# Reworking a nanobody against a corrinoid protein, one round at a time

The target is the dimethylamine methyltransferase corrinoid protein from unclassified Methanosarcina; the sequence shown may be one domain of it. Proteins of this family carry methyl groups on a cobalt-containing cofactor during methane production.

Target sequence: MKKGPNKMADIEGLLHEIADAVISCKQEKVLEEVEKAKAELPPEEIIEKGLSAGMNQVGILFERGKLFLPHVMMAADAMTAGVKLLEESMPTGTREKKPGVIVNGTVEGDVHEIGKSIVSTMAAICWF

Starting nanobody sequence: EVQLVESGGGLVQAGGSLRLSCVASGIDISDDMMAWYRQPPGNERDWVATIVEDRTLYADSVKGRFTVSRDNAKNTLYLQMNSLEPEDTATYYCWDLEHDIWGQGTLVTVSS

Structure prediction before any mutation:
Amino acid sequence: MKKGPNKMADIEGLLHEIADAVISCKQEKVLEEVEKAKAELPPEEIIEKGLSAGMNQVGILFERGKLFLPHVMMAADAMTAGVKLLEESMPTGTREKKPGVIVNGTVEGDVHEIGKSIVSTMAAICWF
Amino acid sequence: EVQLVESGGGLVQAGGSLRLSCVASGIDISDDMMAWYRQPPGNERDWVATIVEDRTLYADSVKGRFTVSRDNAKNTLYLQMNSLEPEDTATYYCWDLEHDIWGQGTLVTVSS
Repeated sequence: MKKGPNKMADIEGLLHEIADAVISCKQEKVLEEVEKAKAELPPEEIIEKGLSAGMNQVGILFERGKLFLPHVMMAADAMTAGVKLLEESMPTGTREKKPGVIVNGTVEGDVHEIGKSIVSTMAAICWF
Repeated sequence: EVQLVESGGGLVQAGGSLRLSCVASGIDISDDMMAWYRQPPGNERDWVATIVEDRTLYADSVKGRFTVSRDNAKNTLYLQMNSLEPEDTATYYCWDLEHDIWGQGTLVTVSS
């Protein structure tokens, strides 16, 4: 029965687990949690509030000196794997700009503060 | 009561080997992102190696010589250090990213 009394908390828990898995570079865990979440949430929400939120936190930790460049690259790989899993499940018409696309692309200026942080993290990788 | 305790450090001749252990209590580290860092005397702390899931990463300076691993049954992280060089002299720390916990460190001294 899917009408539990804490459905909102369950959904927030799914997104939190995805973000945590990205932060911890756990690619297999990201895929597992994204698979669960796509039954409950639209792909755009999973990307923005789960995957990209986690990658943004990775950027913050990197700026604070808690993570090194190899960790950032592993987290980005884990996020990208999650985005790829979602894209395989989506109709081909879903080509709106997403935070994941920003990480892989050069869409400057179009993005909110979260996208700006992700672009800054990827730019740091490209410089070195 | 949550803690990480490193051991296995000591004095070793260049070219020698040591295995460091990091025993966790109060938490289960089986699936955590775990890392080894080291702080050479008078210098900043440097990243050494990371393990997460079945994947490992190494700093260029230790690649091919050091191996990070863990034993889930013993809740213990290891760092096998081979072909040690004087530049490897440092206090070695383990770190659990998920709980943001550091051990107290174990000193490794490599003599010429």

Residues are numbered sequentially along each chain shown, not by an antibody scheme. Structures and binding effects alike are computer predictions here, not laboratory measurements.

## The site

The nanobody sits on a patch made of helix residues, including Ser24, Gln27, Glu28, Lys29, Pro70, His71 and Met74, and loop residues Cys25, Lys26, Lys66 and Phe68. The patch is mixed: positive at Lys26 and Lys66, greasy around Phe68, Pro70 and Met74.

In the starting model, all three binder loops take part. In CDR1, the backbone of Asp31 hydrogen-bonds to target Lys26, and Met33 rests against Ser24, Cys25 and His71. In CDR2, Thr50 meets His71, Val52 covers Cys25 and Lys26, Glu53 bonds to the backbone of Gln27, Glu28 and Lys29, Arg55 reaches the backbone of Cys25, and Leu57 touches Pro70 and Met74. In CDR3, Trp95 lies on Leu67, while Glu98 pairs with Lys26 and Ser24. Framework residues Tyr37 and Trp47 cover Phe68.

Each round below makes one or more mutations in the current lead, which at first is the starting design.

## Round 1: Thr50 to His, Arg55 to Asn

What happens when these two CDR2 residues change together?

Prediction: a loss, so the current lead stays. Thr50 had a hydrogen bond to His71, and Arg55 held the Cys25 backbone and lay against Met74. The model finds no reliable placement for the variant, so its new contacts can't be read. Asn is shorter than Arg and uncharged, which may cost reach, but the two mutations are not separated.

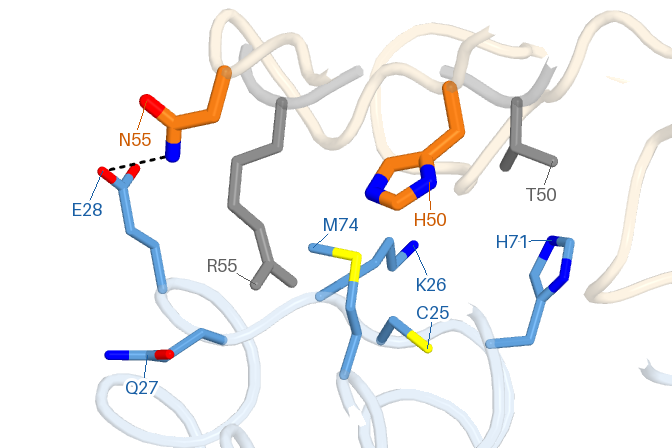
Arg55 to Asn and Thr50 to His, with the old side chains gray, the new ones orange, and target residues including Cys25, His71 and Met74 blue. These views use one predicted model apiece and draw its polar contacts as dashes; only those that persist from model to model count as bonds in the text.

## Round 2: Met33 to His

Can a polar ring replace the flexible, greasy side chain at this CDR1 position?

Prediction: a large gain, and His33 enters the current lead. Met33 touched Ser24, Cys25 and His71. His33 gives up His71 but stays against the other two and adds a hydrogen bond to the Ser24 backbone. That polar bond, which Met cannot make, probably helps.

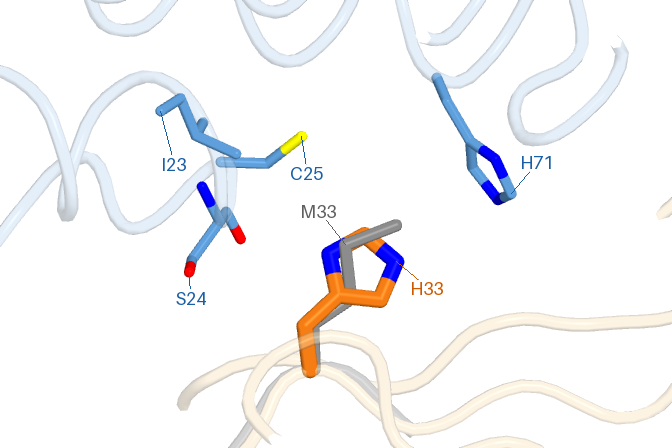
Met33 to His, near target residues Ser24, Cys25 and His71.

## Round 3: Asp31 to Phe, Trp95 to Arg

How does the interface respond to a new aromatic in CDR1 and the loss of one in CDR3?

Prediction: the variant binds more weakly than the current lead, which is kept. Phe31 retains the hydrogen bond to Lys26, as it comes from the backbone. Arg95 swaps Trp95's contact with Leu67 for a hydrogen bond to the Lys66 backbone, while Tyr37 loses its own bond there and Glu98 loses its bond to Ser24. Placing a positive Arg near positive Lys66 may be unfavorable, though the pair of mutations leaves the cause open.

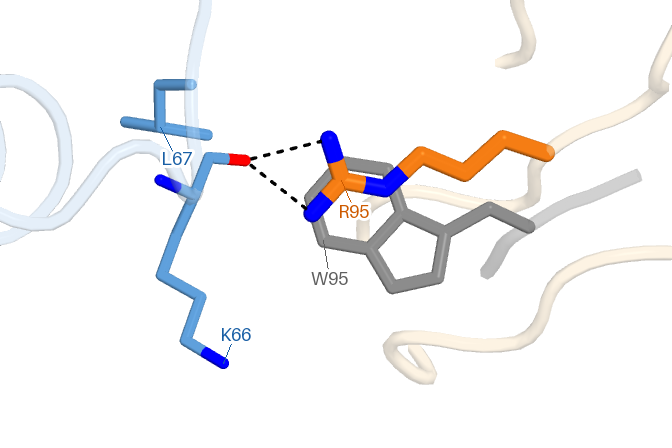
Trp95 to Arg, beside target residues Lys66 and Leu67.

## Round 4: Trp95 to Phe

Does a smaller aromatic serve as well as Trp at this CDR3 position?

Prediction: essentially no change, and the current lead keeps Trp95. Phe95 no longer holds steady contact with the target, and Tyr37 loses its hydrogen bond to the Lys66 backbone. In exchange, Glu53 and Arg55 both engage Gln27. These shifts may roughly cancel.

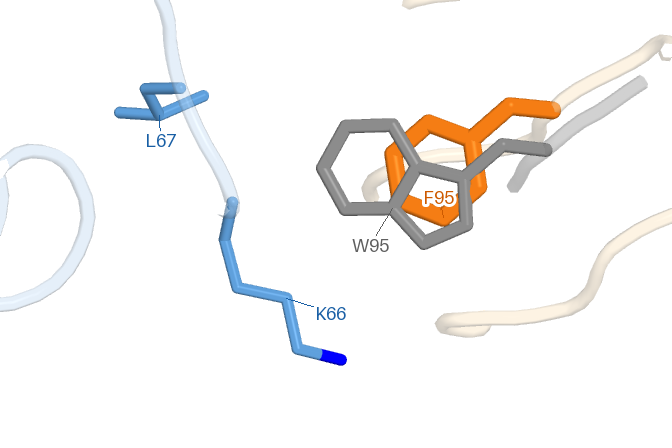
Trp95 to Phe, beside target residues Lys66 and Leu67.

## Round 5: Val52 to Ile, Glu53 to Asp

What if one CDR2 neighbor grows by a carbon and the other shrinks by one?

Prediction: the modelled interface deteriorates badly, and neither mutation is kept. Val52 had covered Cys25 and Lys26; Glu53 had bonded to the backbone of Gln27, Glu28 and Lys29. The variant's pose is too uncertain to show what replaces them. Asp keeps the charge but is shorter, so it may not reach as well; Ile52 could equally be involved.

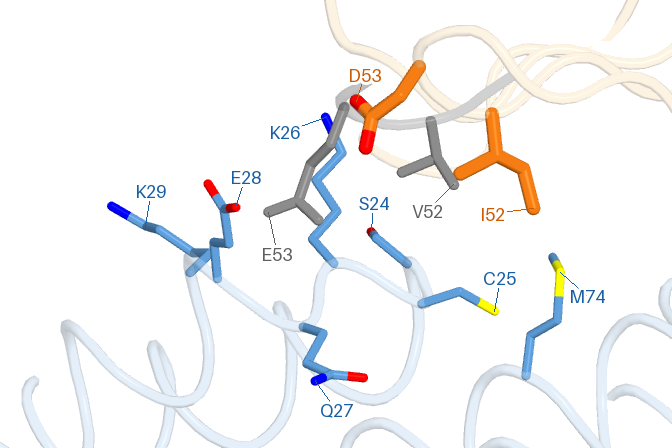
Val52 to Ile and Glu53 to Asp, near target residues Cys25, Lys26, Gln27, Glu28 and Lys29.

## Round 6: His33 to Ile, Thr50 to His, Glu98 to Ser

Can one position in each loop change at once?

Prediction: a severe loss, leaving the current lead as it was. At stake were His33's bond to the Ser24 backbone, Thr50's bond to His71, and Glu98's salt bridge with Lys26. The model cannot place this variant dependably. Ser98 has no charge to offer Lys26, a plausible contributor, but three mutations share the blame.

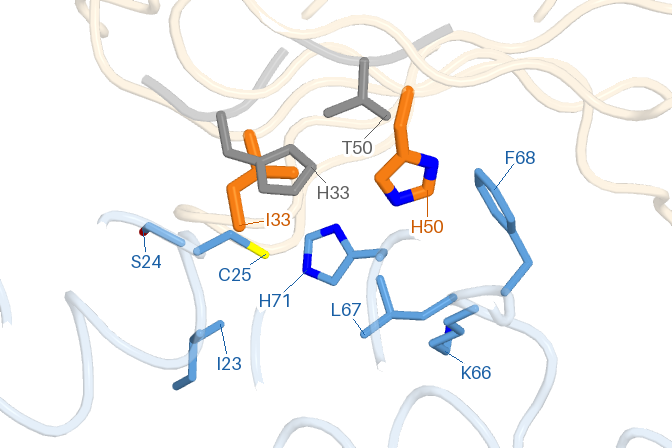
His33 to Ile and Thr50 to His, near target residues Ser24, Cys25 and His71.

## Round 7: Asp31 to Glu, Glu53 to Asn

Is the interface sensitive to small changes among its acidic residues?

Prediction: far weaker binding, so both mutations are dropped. Asp31 had offered its backbone to Lys26, and Glu53 had lain along Lys26 and Glu28 while bonding to the backbone nearby. No trustworthy pose emerges to compare with these. Asn53 is shorter than Glu and lacks its charge, which may matter next to Lys26, but Glu31 is not ruled out.

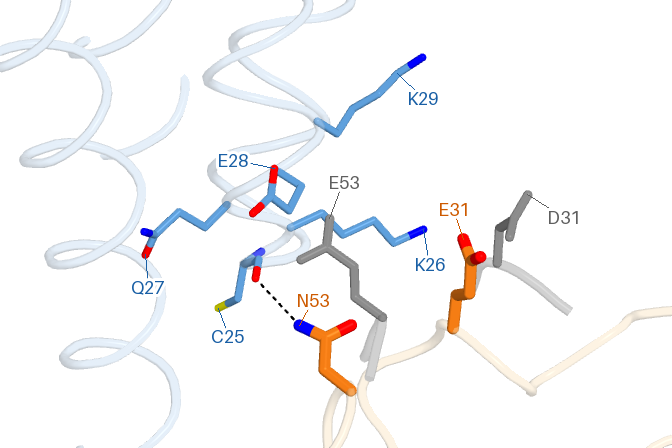
Asp31 to Glu and Glu53 to Asn, near target residues Lys26, Gln27, Glu28 and Lys29.

## Round 8: Asp31 to Val, Glu98 to Lys

What does a reversed charge in CDR3 do, paired with a greasy residue in CDR1?

Prediction: a large loss; the current lead is unchanged. Val31 has only a marginal contact with Lys26 and no backbone hydrogen bond to it. Lys98 makes no lasting contact, where Glu98 had paired with Lys26. Asp32 forms a salt bridge with Lys26 instead, evidently without making up the difference. Two positive charges facing each other, Lys98 and Lys26, would be expected to repel.

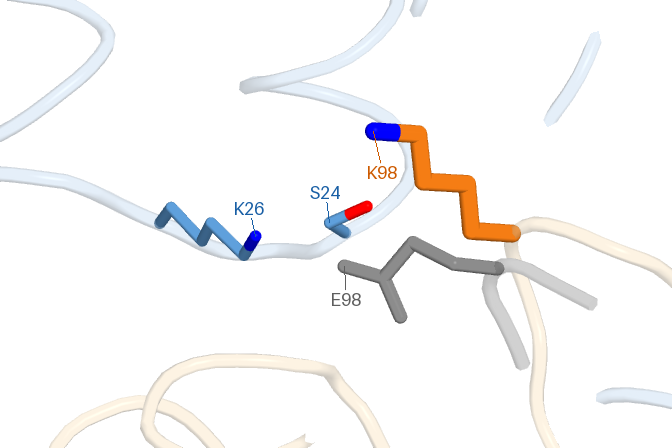
Glu98 to Lys, near target residues Ser24 and Lys26.

## Round 9: Glu98 to Asp, His99 to Asn

Does a shorter acid still work at the CDR3 tip, with a new neighbor beside it?

Prediction: a gain, and both mutations join the current lead. Asp98 gives up the hydrogen bond to Ser24 but keeps the salt bridge with Lys26, as its negative charge allows. Position 99 has no steady target contact before or after. Elsewhere, Arg55 gains a salt bridge with target Asp77, which may help explain the improvement.

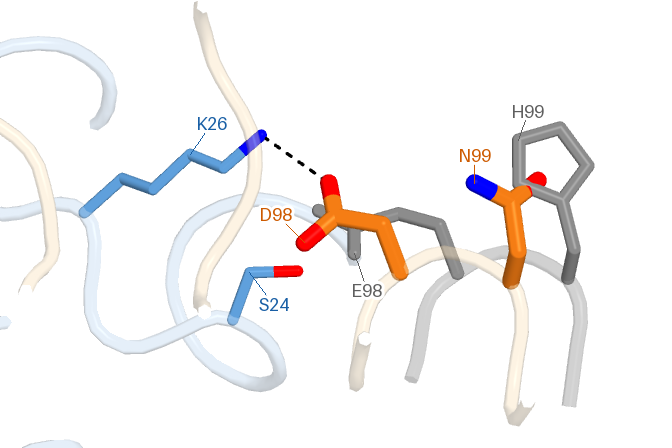
Glu98 to Asp and His99 to Asn, near target residues Ser24 and Lys26.

## Round 10: Asp32 to Phe, Arg55 to Phe

Can aromatic rings stand in for two charged side chains?

Prediction: the modelled interface is far worse, and the current lead holds. Asp32 had only a slight contact with Lys26, whereas Arg55 had its salt bridge with Asp77. The variant's placement is unreliable. Phe cannot form a salt bridge, so the change at 55 is a likely factor, though not an isolated one.

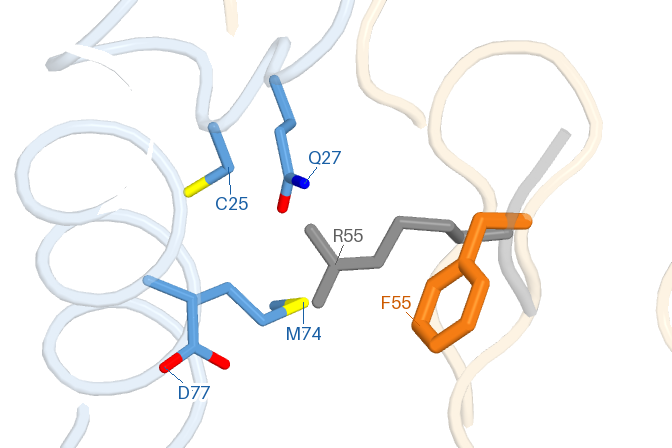
Arg55 to Phe, with the variant laid onto the earlier design's pose near target residues Cys25, Gln27, Met74 and Asp77.

## Round 11: His33 to Met, Thr50 to Tyr, Thr56 to Tyr

What if Met returns to CDR1 while CDR2 gains two aromatics?

Prediction: tighter binding, and all three mutations are carried forward. Met33 gives up His33's bond to the Ser24 backbone but touches Cys25, His71 and Met74. Tyr50 lies on Pro70 and His71, where Thr50 had lost steady contact; Tyr56 only grazes Met74. Arg55 now also bonds to the backbone of Cys25 and Met74. Tyr50's larger aromatic surface probably contributes, but the three mutations arrive together.

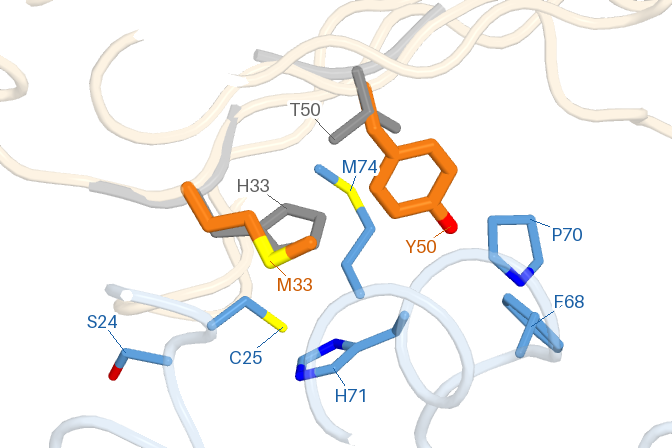
His33 to Met and Thr50 to Tyr, with the old binder laid onto the new pose near target residues Cys25, Pro70, His71 and Met74.

## Round 12: Arg55 to Thr

How much rests on this one CDR2 side chain?

Prediction: a large loss from a single mutation, so Arg55 stays. In the current lead it bonds to the backbone of Cys25 and Met74, lies against Gln27 and Met74, and pairs with Asp77. The model gives Thr55 no dependable position. Thr is short and uncharged, so it could not replace the salt bridge.

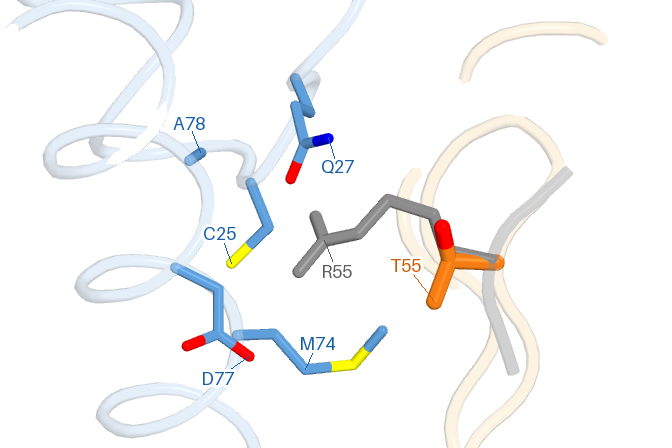
Arg55 to Thr, with the variant laid onto the earlier design's pose near target residues Cys25, Gln27, Met74 and Asp77.

## Round 13: Leu57 to Ile, Leu97 to Phe

Does reshaping one greasy residue and enlarging another add useful contact?

Prediction: a loss, and neither mutation is adopted. Ile57 still meets Pro70 and Met74, and Phe97 touches more than Leu97 did, reaching Ile23, Ser24 and Leu67 as well as His71. Yet Met33 leaves Met74, and Arg55 loses both its bond to the Met74 backbone and its salt bridge with Asp77. Losing that charge pairing may outweigh the added greasy contact.

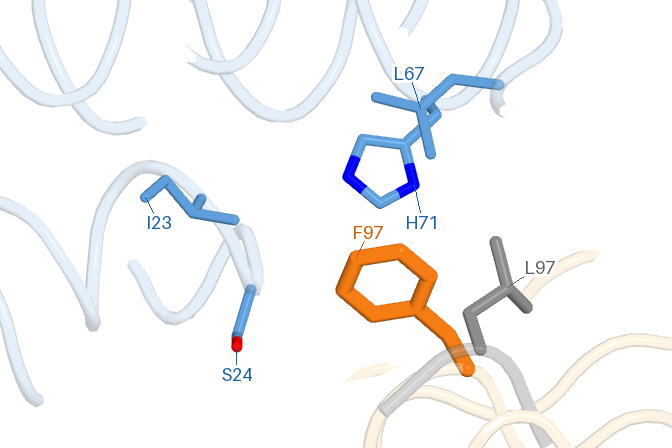
Leu97 to Phe, near target residues Ile23, Ser24, Leu67 and His71.

## Round 14: Tyr50 to Thr, Tyr56 to Thr, Asn99 to Glu

What if both CDR2 aromatics go back to Thr, with an acid at position 99?

Prediction: much weaker binding, so the current lead keeps all three residues. Thr50 regains a hydrogen bond to His71 but loses Pro70, while positions 56 and 99 have no steady contact. Met33 and Arg55 each lose a contact with Met74, and Trp95 leaves Phe68. Thr50's smaller surface may be part of the cause; the round cannot divide it among three mutations.

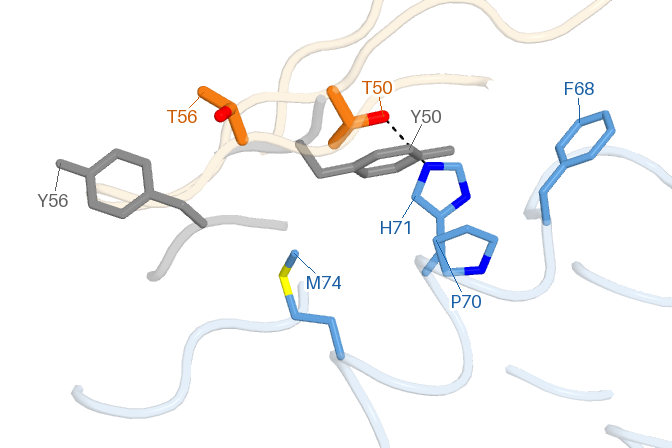
Tyr50 to Thr and Tyr56 to Thr, near target residues Phe68, Pro70, His71 and Met74.

## Round 15: Met33 to Lys, Leu97 to Tyr, Asn99 to Glu

Can more polar side chains work in CDR1 and CDR3?

Prediction: a steep loss, with nothing carried forward. Met33 had touched Cys25, His71 and Met74, and Leu97 had touched His71; Asn99 had no steady contact. The variant's pose is not clear enough to interpret. A charged Lys is a poor match for Met33's largely greasy surroundings, a possible reason among three mutations.

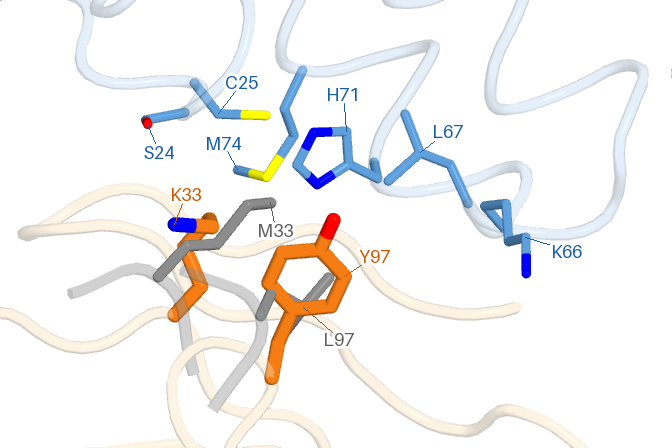
Met33 to Lys and Leu97 to Tyr, near target residues Cys25, His71 and Met74.

## Round 16: Arg55 to Ala, Leu97 to Ala

What remains if two contacting side chains are cut back to Ala?

Prediction: binding is far weaker, and the current lead stands. Arg55's bonds, its salt bridge with Asp77 and Leu97's contact with His71 are all at risk, but the model offers no firm view of the variant. Ala can neither hydrogen-bond through its side chain nor carry charge, which probably hurts at 55. The share due to position 97 is unknown.

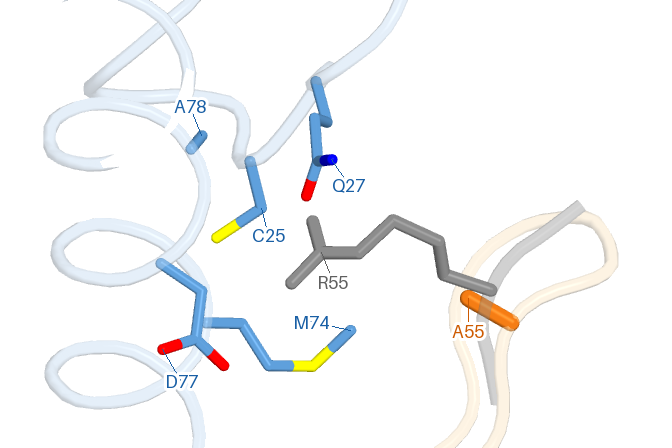
Arg55 to Ala, near target residues Cys25, Gln27, Met74 and Asp77.

## Round 17: Leu57 to Tyr

Would an aromatic at this CDR2 position improve on Leu?

Prediction: a large loss, and Leu57 is retained. Tyr57 still meets Pro70 and Met74, so the direct contacts look unchanged. The differences are next door: Glu53 leaves Gln27, and Arg55 loses its contact with Met74 and its bond to that residue's backbone. Tyr's greater bulk may disturb these neighbors.

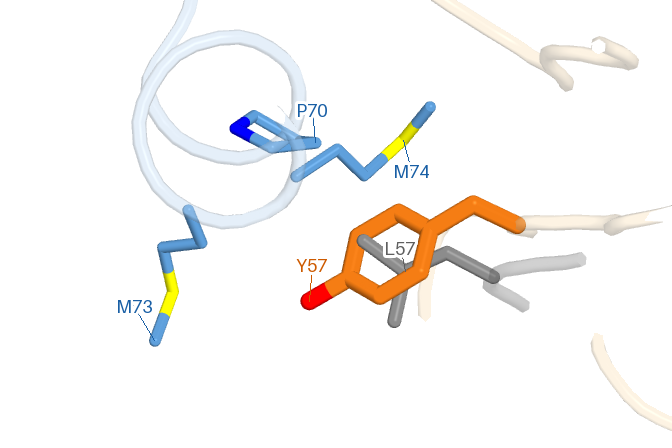
Leu57 to Tyr, near target residues Pro70, Met73 and Met74.

## The best design

The overall best is the lead from round 11, predicted to bind far more tightly than the start. It differs by Thr50 to Tyr, Thr56 to Tyr, Glu98 to Asp and His99 to Asn; position 33 is Met again.

Final nanobody sequence: EVQLVESGGGLVQAGGSLRLSCVASGIDISDDMMAWYRQPPGNERDWVAYIVEDRYLYADSVKGRFTVSRDNAKNTLYLQMNSLEPEDTATYYCWDLDNDIWGQGTLVTVSS

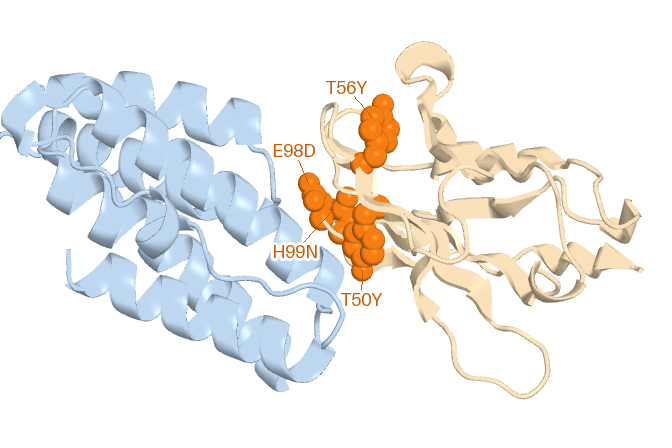
The whole final complex, with the target pale blue, the binder pale orange, and the side chains that differ from the start as orange spheres.

## What this target wants from a binder

The predictions favor, above all, a long positive side chain at position 55. Arg there reaches the Cys25 and Met74 backbone and pairs with Asp77. Thr alone brings a large loss, and Asn, Phe and Ala all appear in losing combinations.

Opposite Lys26, they favor a negative charge at position 98. Asp and Glu both form the salt bridge, while Ser and Lys occur only in losing combinations. Glu53 also looks worth keeping, since the rounds with Asp or Asn there lose heavily, though never with that mutation alone.

Around Pro70, His71 and Met74, greasy and aromatic surface suits the site. Tyr50 belongs to a winning trio, and Leu57 is better left alone: Tyr is clearly worse, and Ile sits in a losing pair. Position 33 depends on context: His helps on its own early, and Met works alongside Tyr50 and Tyr56. At 95, Phe is about as good as Trp, while Arg appears in a losing pair.

What to avoid is a short or uncharged replacement for Arg55, a positive charge facing Lys26, and extra bulk that gains contact at the expense of Arg55. A side chain can keep its own contacts, as Tyr57 does, and still weaken the predicted interface around it.